Target, ribonuclease VapC from the Terrabacteria group: MIVTDASAVLDVLLHPSDVPALVERILTSGDAVAAPDLLDVEVLSVLRRWERRGEISARRGGQVLDDLQLLPIVRHPARPLVRAAWALRHTLTAYDAQYVALAKALSATLATTDGRMAKAARAAGVQAV

Starting minibinder: SGELRRDMRDLEFFRKLIREAQAAGDSEKARNLIRFAVRLMRQILALVEVLLEEAARDLGSPGAEVTPEEYEEYKALYPELTRDYREYSAAVA

The predicted pose of the binder on its target:
């Protein structure tokens, strides 16, 4: 079981040859992959920001959104995770805490390229890659 | 362009993974990877179409982003990649 955040899934979708270990964990391992409902909004937000800065074309951003829909990532609602995320408030933002709380609830490994989130996840007893 | 070179490197990476999955007899993994390769090839074809269209307007002009050599490369690439796209698409239809 893998929980992915926006950083990891975006690297897999935009630069797969640069992140072969993430590609293995997210695309090819056969492990179930999950994320909070927030994932889609966060990816949308990042792509919009990059497009406004000229860092990605509108065409490429749209293609990433289409590819995200093809990934077999099971979404989980935030509501049941609120108390677990609250317990993490001293080390994580509310958004980051949703990913760590979900990974803990599922006994899953967290896939992220955010070193701060990975460190906080490990401190909470969650494996991170 | 740098974007095209990166996308072609990613496509070769997927071709490698597809060959490995096929050699391992993992038909389901191979099919999933082919689906991603098909979408990447569609993306590359769309990019090449844009680059060819822009080059046709600006070829030889000051500030043109595509050299005449690159223009001929892209013209040759497009039909070859279109054939590969069709073959891969049929394999996962």
């Amino acid at each position: 079981m893998i929980v992915t955040d926006a950083s990891a899934v975006l690297d897999v979708l935009l630069h797969p040859s640069d992140v072969p270990a993430l590609v293995e964990r997210i695309l090819t391992s056969g492990d179930a992959v999950a994320a909070p409902d927030l994932l889609d909004v966060e990816v949308l937000s990042v792509l919009r920001r990059w497009e406004r800065r000229g860092e990605i074309s509108a065409r490429r951003g749209g293609q990433v959104l289409d590819d995200l829909q093809l990934l077999p990532i099971v979404r989980h609602p935030a509501r049941p995770l609120v108390r677990a995320a609250w317990a993490l408030r001293h080390t994580l933002t509310a958004y980051d805490a949703q990913y760590v709380a979900l990974a803990k609830a599922l006994s899953a490994t967290l896939a992220t390229t955010d070193g701060r989130m990975a460190k906080a996840a490990r401190a909470a007893g969650v494996q991170a890659v | 362009s740098g974007e095209l070179r990166r996308d072609m490197r990613d496509l070769e990476f997927f071709r490698k993974l597809i060959r490995e999955a096929q050699a391992a007899g993992d038909s389901e993994k191979a099919r999933n990877l082919i689906r991603f390769a098909v979408r990447l090839m569609r993306q590359i074809l769309a990019l090449v179409e844009v680059l060819l269209e822009e080059a046709a307007r600006d070829l030889g002009s000051p500030g043109a982003e595509v050299t005449p050599e690159e223009y001929e490369e892209y013209k040759a690439l497009y039909p070859e990649l279109t054939r590969d796209y069709r073959e891969y698409s049929a394999a996962v239809a």

Every structure and binding outcome here was predicted by computation, not measured.

## Step 1: F14Y/Q43H

With F14Y in binder helix 1 and Q43H in helix 2, computed binding went up. Y14 still lay against target P16 but lost the phenylalanine's contact with L27. H43 kept the glutamine's contacts with target R60 and Q63 and added a hydrogen bond to R59, while binder R39 gained a backbone hydrogen bond with Q63. The new polar contacts may have helped, but neither substitution was tested alone. Both were carried forward.

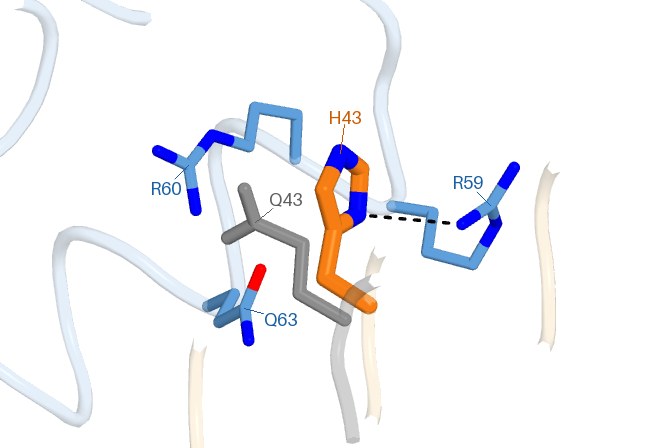
Q43H beside target R59, R60 and Q63, with the old side chain gray, the new one orange and target residues blue. Throughout, dashed lines are the polar contacts of just the one model drawn; a bond that most other predictions lack is treated as absent in the text.

## Step 2: R9L

R9L, in helix 1, was predicted to be tolerated, leaving the best design so far in place. Arginine and leucine both only grazed target S17, which probably explains why exchanging a charge for a hydrophobic group mattered so little.

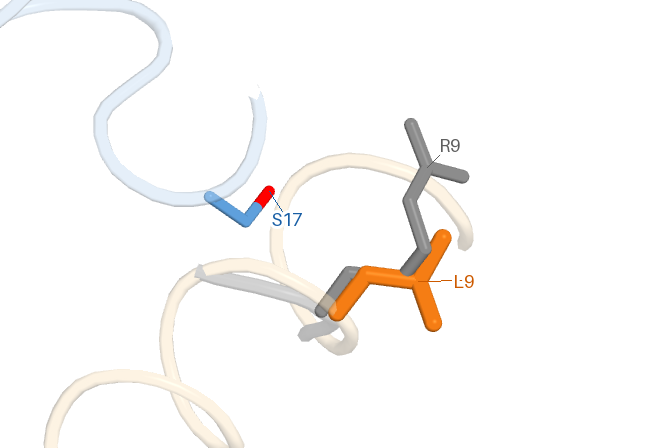
R9L near target S17.

## Step 3: K29R

The helix 2 substitution K29R underperformed in silico and was dropped. Like lysine, arginine rested on target T28 and hydrogen-bonded to its backbone. Farther along the helix, binder L33 lost touch with T28, and R35 replaced R39 against target L70. The bulkier charged tip may have unsettled these neighbors, though its own contacts offered no explanation.

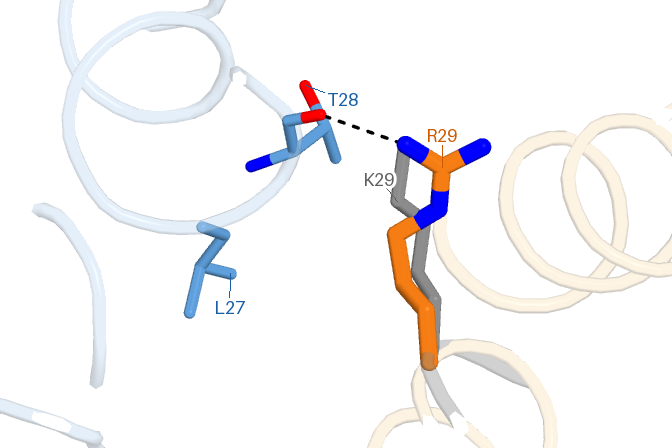
K29R with target L27 and T28, the old binder superimposed on the new pose.

## Step 4: F13L/F36Y

Pairing F13L in helix 1 with F36Y in helix 2 made the design far less likely to bind, by the model, and neither was kept. F13 had spread across target P16, S17, P20 and V23, whereas leucine reached only P16. Y36 held on to target L27 and L71, gave up L13, and added D67, L70 and a hydrogen bond to the L71 backbone. Reduced coverage at position 13 was a plausible cause, but the two effects could not be separated.

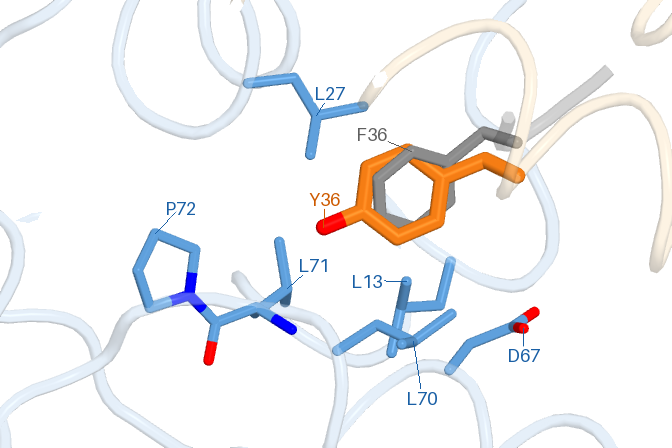
F36Y among target L13, L27, D67, L70, L71 and P72.

## Step 5: F13G/L40R

Computed binding fell steeply with F13G in helix 1 and L40R in helix 2, so the pair was discarded. Glycine, which has no side chain and favors helices poorly, left the patch from target P16 to V23 uncovered. Binder L40 had only brushed target R60 and Q63. Its replacement hydrogen-bonded to the target's L13 backbone but brought a positive charge close to R60. Either the bare patch or the repulsion could have hurt.

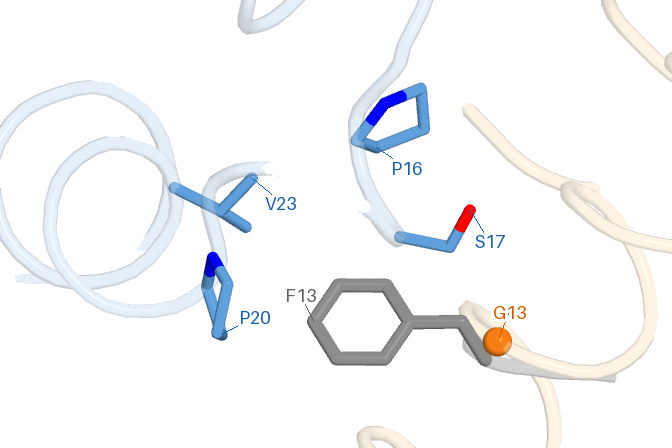
F13G opposite target P16, S17, P20 and V23.

## Step 6: D7M

D7M, in helix 1, outperformed the best design so far in silico and took its place. The aspartate had no stable contact in that design, while methionine lay against target R60, whose long hydrocarbon stem can accommodate a nonpolar neighbor. Binder E3 and K29 gained salt bridges to target R59 and E24, respectively, and Y14 reached L27. Binder H43 left R60, and R39 lost its backbone bond with Q63. The benefit may have come from this wider resettling as much as from the methionine's own contact.

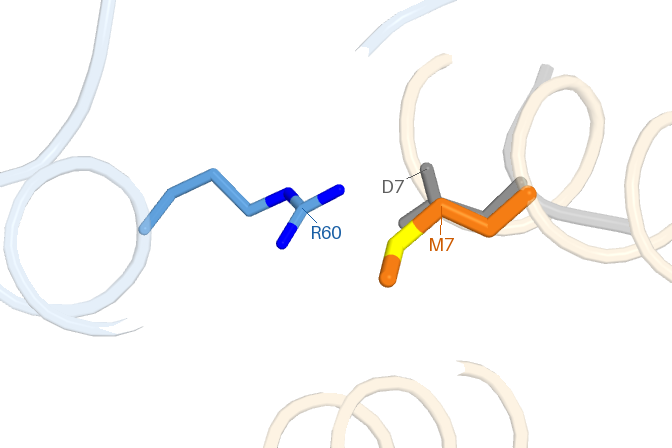
D7M next to target R60.

## Step 7: K29Q/L47Y

Together, the helix 2 substitutions K29Q/L47Y were predicted to be damaging and were set aside. Q29 stayed on target T28 and hydrogen-bonded to its backbone, but a neutral amide could not preserve the salt bridge to E24. L47 had leaned on target R59, whereas Y47 found no lasting contact, and binder E3 lost its bridge to that arginine. Losses at either position might have accounted for the decline.

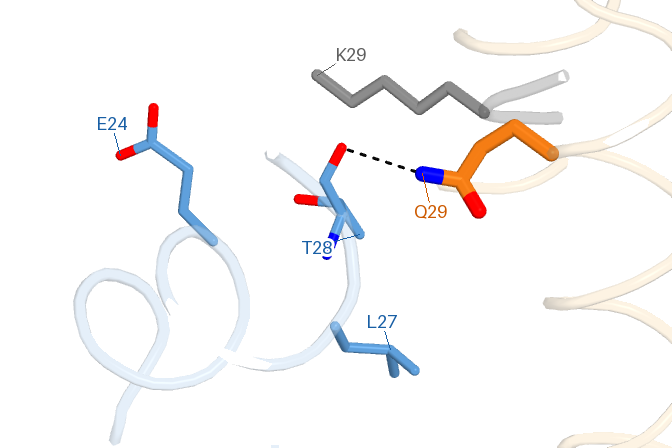
K29Q with target E24, L27 and T28.

## Step 8: H43R

H43R, in helix 2, lowered computed binding and was not retained. By this point the histidine sat against target Q63 and D67, hydrogen-bonding to the latter. Arginine kept Q63 and formed a salt bridge with D67, but it also approached the like charge of target R60. Binder E3 and L47 both lost hold of R59. With acidic and basic target residues so close together, a compact, mostly neutral histidine seemed the better match.

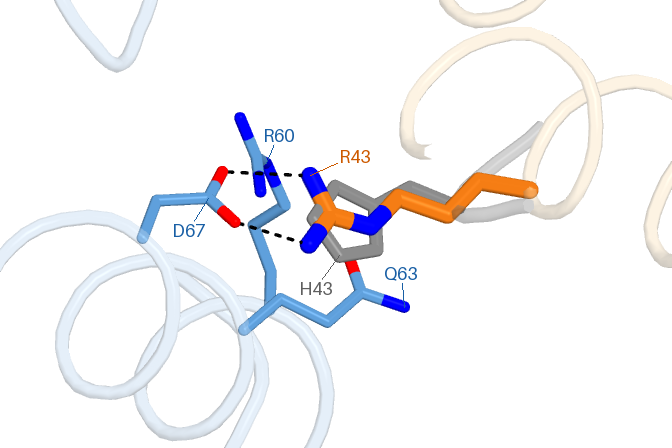
H43R among target R60, Q63 and D67.

## Step 9: F13A

On its own, F13A in helix 1 was predicted to be severely damaging and was rejected. The binder could no longer be placed reliably on the target. Alanine suits a helix well, so the likely problem was the missing ring, since a methyl group cannot span target P16, S17, P20 and V23.

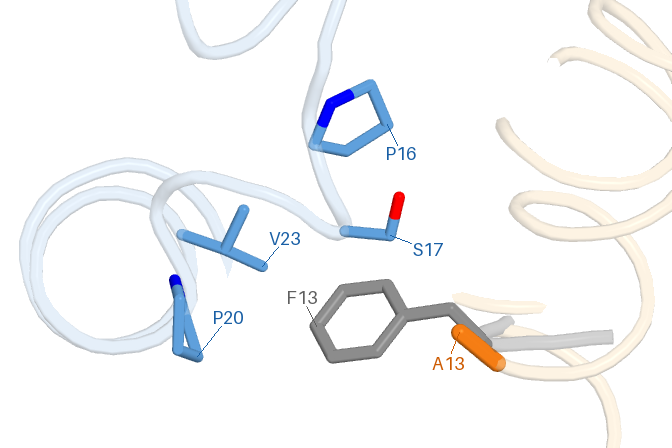
F13A, superimposed on the earlier design's pose, facing target P16, S17, P20 and V23.

## Step 10: L47W

The design carrying L47W in helix 2 underperformed by a wide margin in silico and went no further. Tryptophan kept the leucine's contact with target R59 and added S57. However, binder E3 traded its R59 salt bridge for hydrogen bonds to S57, and R39 fitted less closely against target D67. The large ring may have been awkward at this end of the interface, although the contacts did not explain the size of the drop.

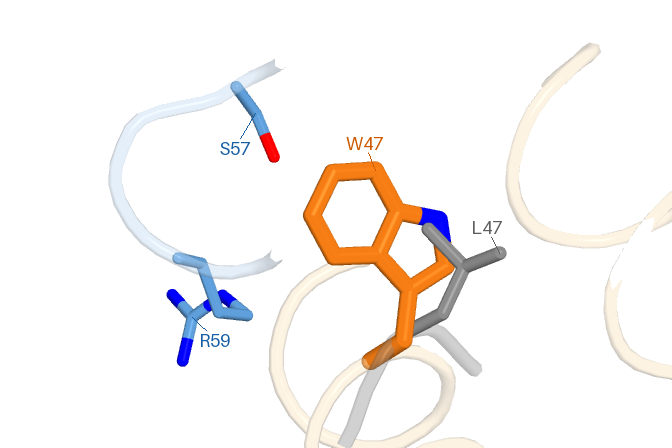
L47W beside target S57 and R59.

## Step 11: F13I

F13I, in helix 1, left the design much less likely to bind, by the model, and was abandoned. No dependable binding arrangement emerged. Isoleucine is strongly hydrophobic, but short and branched, which suggested that the surface around target P16 and P20 called for the breadth of an aromatic ring. Flat rings often stack well against prolines.

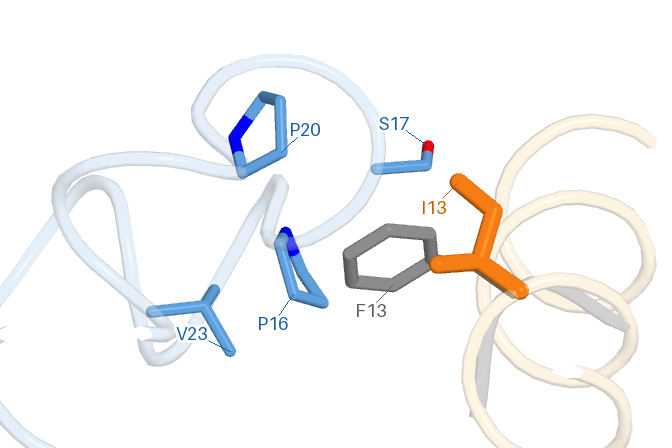
F13I, overlaid on the earlier design's pose, with target P16, S17, P20 and V23.

## Step 12: R39L

Computed binding dropped sharply with R39L in helix 2, and the arginine stayed. R39 had lain along target D67 and L70, forming a salt bridge with D67. The leucine variant had no trustworthy docked structure, so its contacts could not be compared. A purely nonpolar side chain may have been a poor neighbor for the target's acidic D66 and D67.

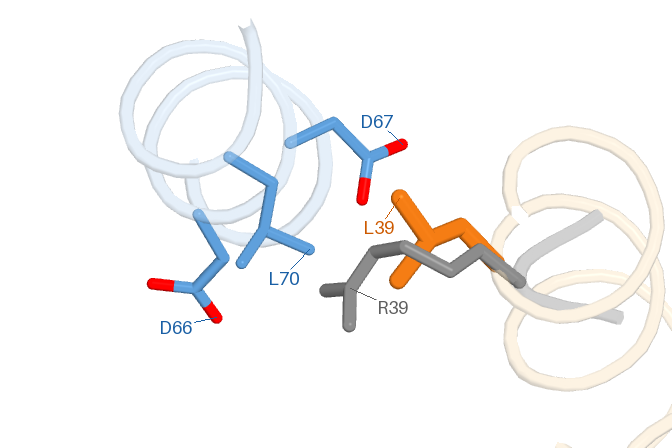
R39L, placed on the earlier design's pose, near target D66, D67 and L70.

## Step 13: Y14Q

Y14Q, in helix 1, was predicted to be highly damaging and was not adopted. Tyrosine had covered target P16 and L27, while glutamine scarcely reached P16. Binder F36 also exchanged its contact with target L71 for one with L13. A flexible polar side chain was probably a weak substitute for a ring on this hydrophobic surface.

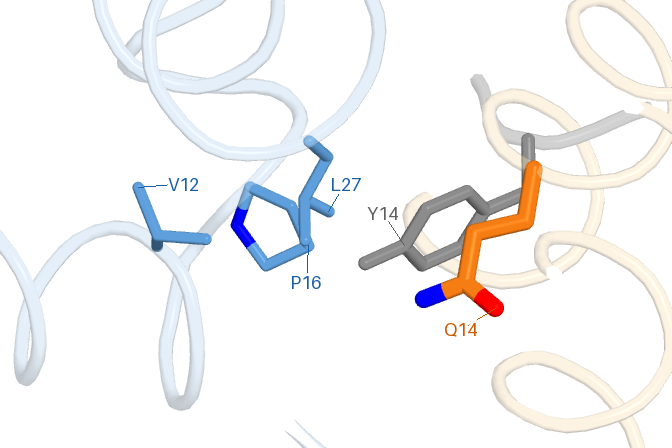
Y14Q with target V12, P16 and L27.

## Step 14: L47I

With L47I in helix 2, computed binding held about level, and the leucine was retained. Isoleucine rested on target R59 just as its isomer had, consistent with room for a medium-sized aliphatic side chain. Binder E3 again swapped its R59 salt bridge for hydrogen bonds to S57, and R39 again loosened against D67. Those shifts alone were therefore unlikely to explain the result in step 10.

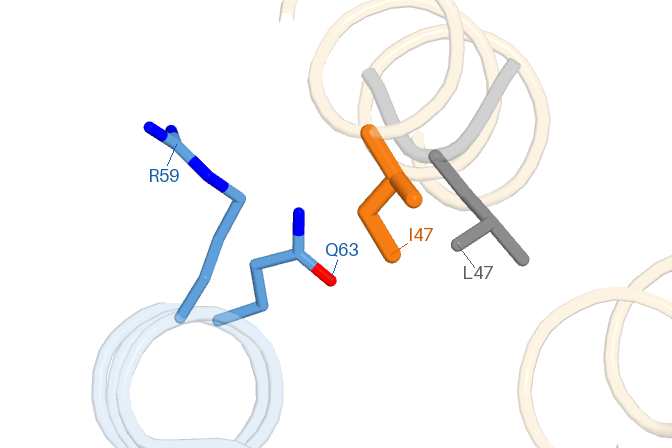
L47I near target R59 and Q63.

## Step 15: F36W

F36W, in helix 2, was predicted to be advantageous and became part of the best design so far. Phenylalanine had touched target L27 and L71. Tryptophan kept both and extended to L13, D67 and L70, while binder R39 gave up some close contact with D67 but retained its salt bridge. The larger ring probably filled this leucine-rich patch more completely, burying more nonpolar surface.

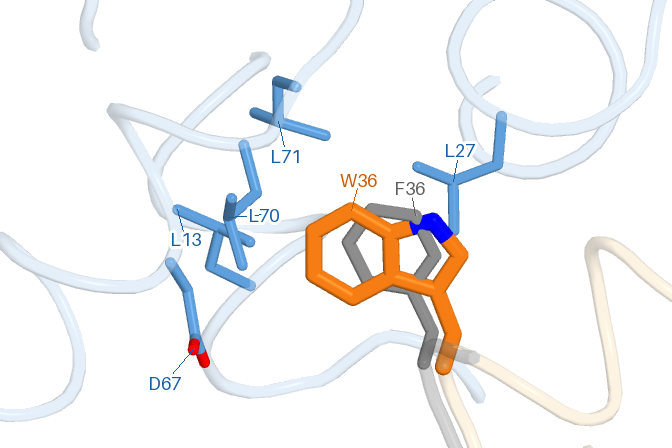
F36W among target L13, L27, D67, L70 and L71.

## Step 16: Y14W

The helix 1 variant Y14W was about as likely to bind as its parent, by the model, so tyrosine remained. Tryptophan preserved the contacts with target P16 and L27 and added V23, without clear benefit. Set beside the glutamine result, this suggested that having a ring here mattered more than enlarging it.

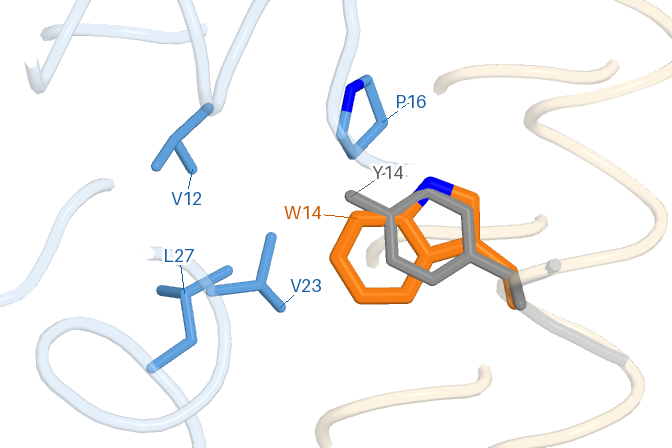
Y14W with target V12, P16, V23 and L27.

## Step 17: F13Y/R39E

F13Y in helix 1 and R39E in helix 2 were jointly predicted to be tolerated, though neither was carried forward. Y13 covered target P16, S17, P20 and V23 as phenylalanine had. E39 still touched target L70 but replaced the D67 salt bridge with neighboring negative charges.

That bridge was thus dispensable in this design, despite the result with R39L. Position 39 may mainly need a long side chain with a polar tip. Alternatively, W36 or Y13, both absent in step 12, may have compensated.

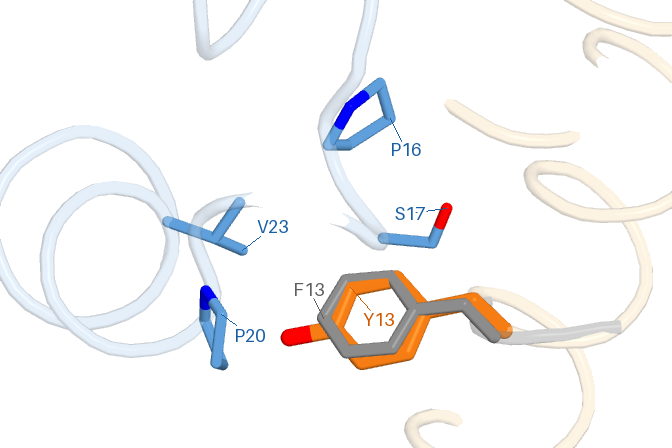
F13Y against target P16, S17, P20 and V23.

## Step 18: L47W

Tried in helix 2 again, now alongside W36, L47W sent computed binding far down and was discarded. The binder shifted on the target, and tryptophan made no persistent contact where leucine had met R59. Binder E3 lost its salt bridge to R59, and W36 lost target L70. A similar outcome in both backgrounds supported the inference that this position had little room for bulk.

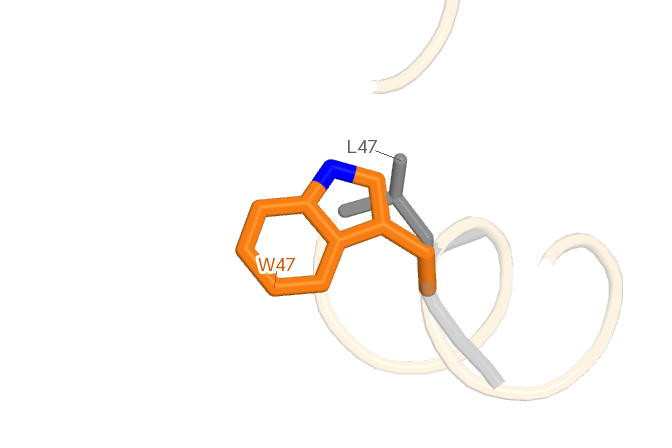
L47W, with the old binder superimposed on the new pose and no target residue near enough to draw.

## The final design

The best design overall came from step 15 and carried D7M/F14Y/F36W/Q43H. It far outperformed the starting design in silico, and its interface was predicted with confidence.

Final sequence: SGELRRMMRDLEFYRKLIREAQAAGDSEKARNLIRWAVRLMRHILALVEVLLEEAARDLGSPGAEVTPEEYEEYKALYPELTRDYREYSAAVA

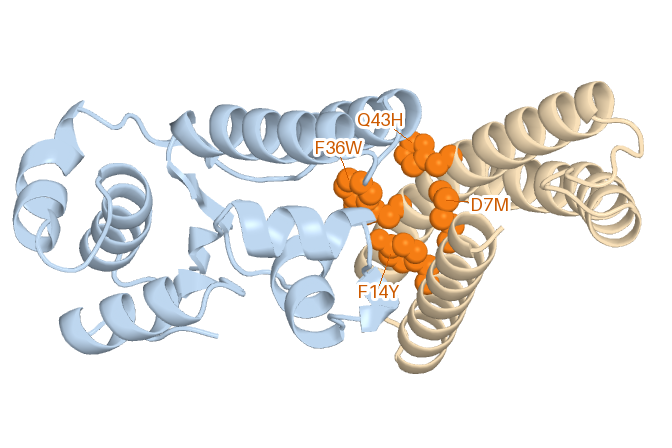
The final complex, with the target pale blue, the binder pale orange and side chains that differ from the start as orange spheres.

The predictions favored aromatic rings at binder positions 13, 14 and 36. Position 13 called for phenylalanine, or probably tyrosine, across target P16, S17, P20 and V23. Tyrosine or tryptophan suited position 14, over P16 and L27. Tryptophan did best at position 36, against the target's L13, L27, L70 and L71.

Around these rings, the modelled interface favored lysine at binder position 29 by target E24 and T28, a long polar side chain at 39 by D67 and L70, histidine at 43 by Q63 and D67, and leucine or isoleucine at 47 on R59. Methionine was preferred to aspartate at position 7, although its R60 contact did not persist in the final design. Binder D10 hydrogen-bonded to target S17 and E3 paired with R59, but neither was varied.

The predictions argued against nonaromatic residues at binder positions 13 and 14, arginine at 29, leucine at 39, large rings at 47, and added positive charge near the target's R60.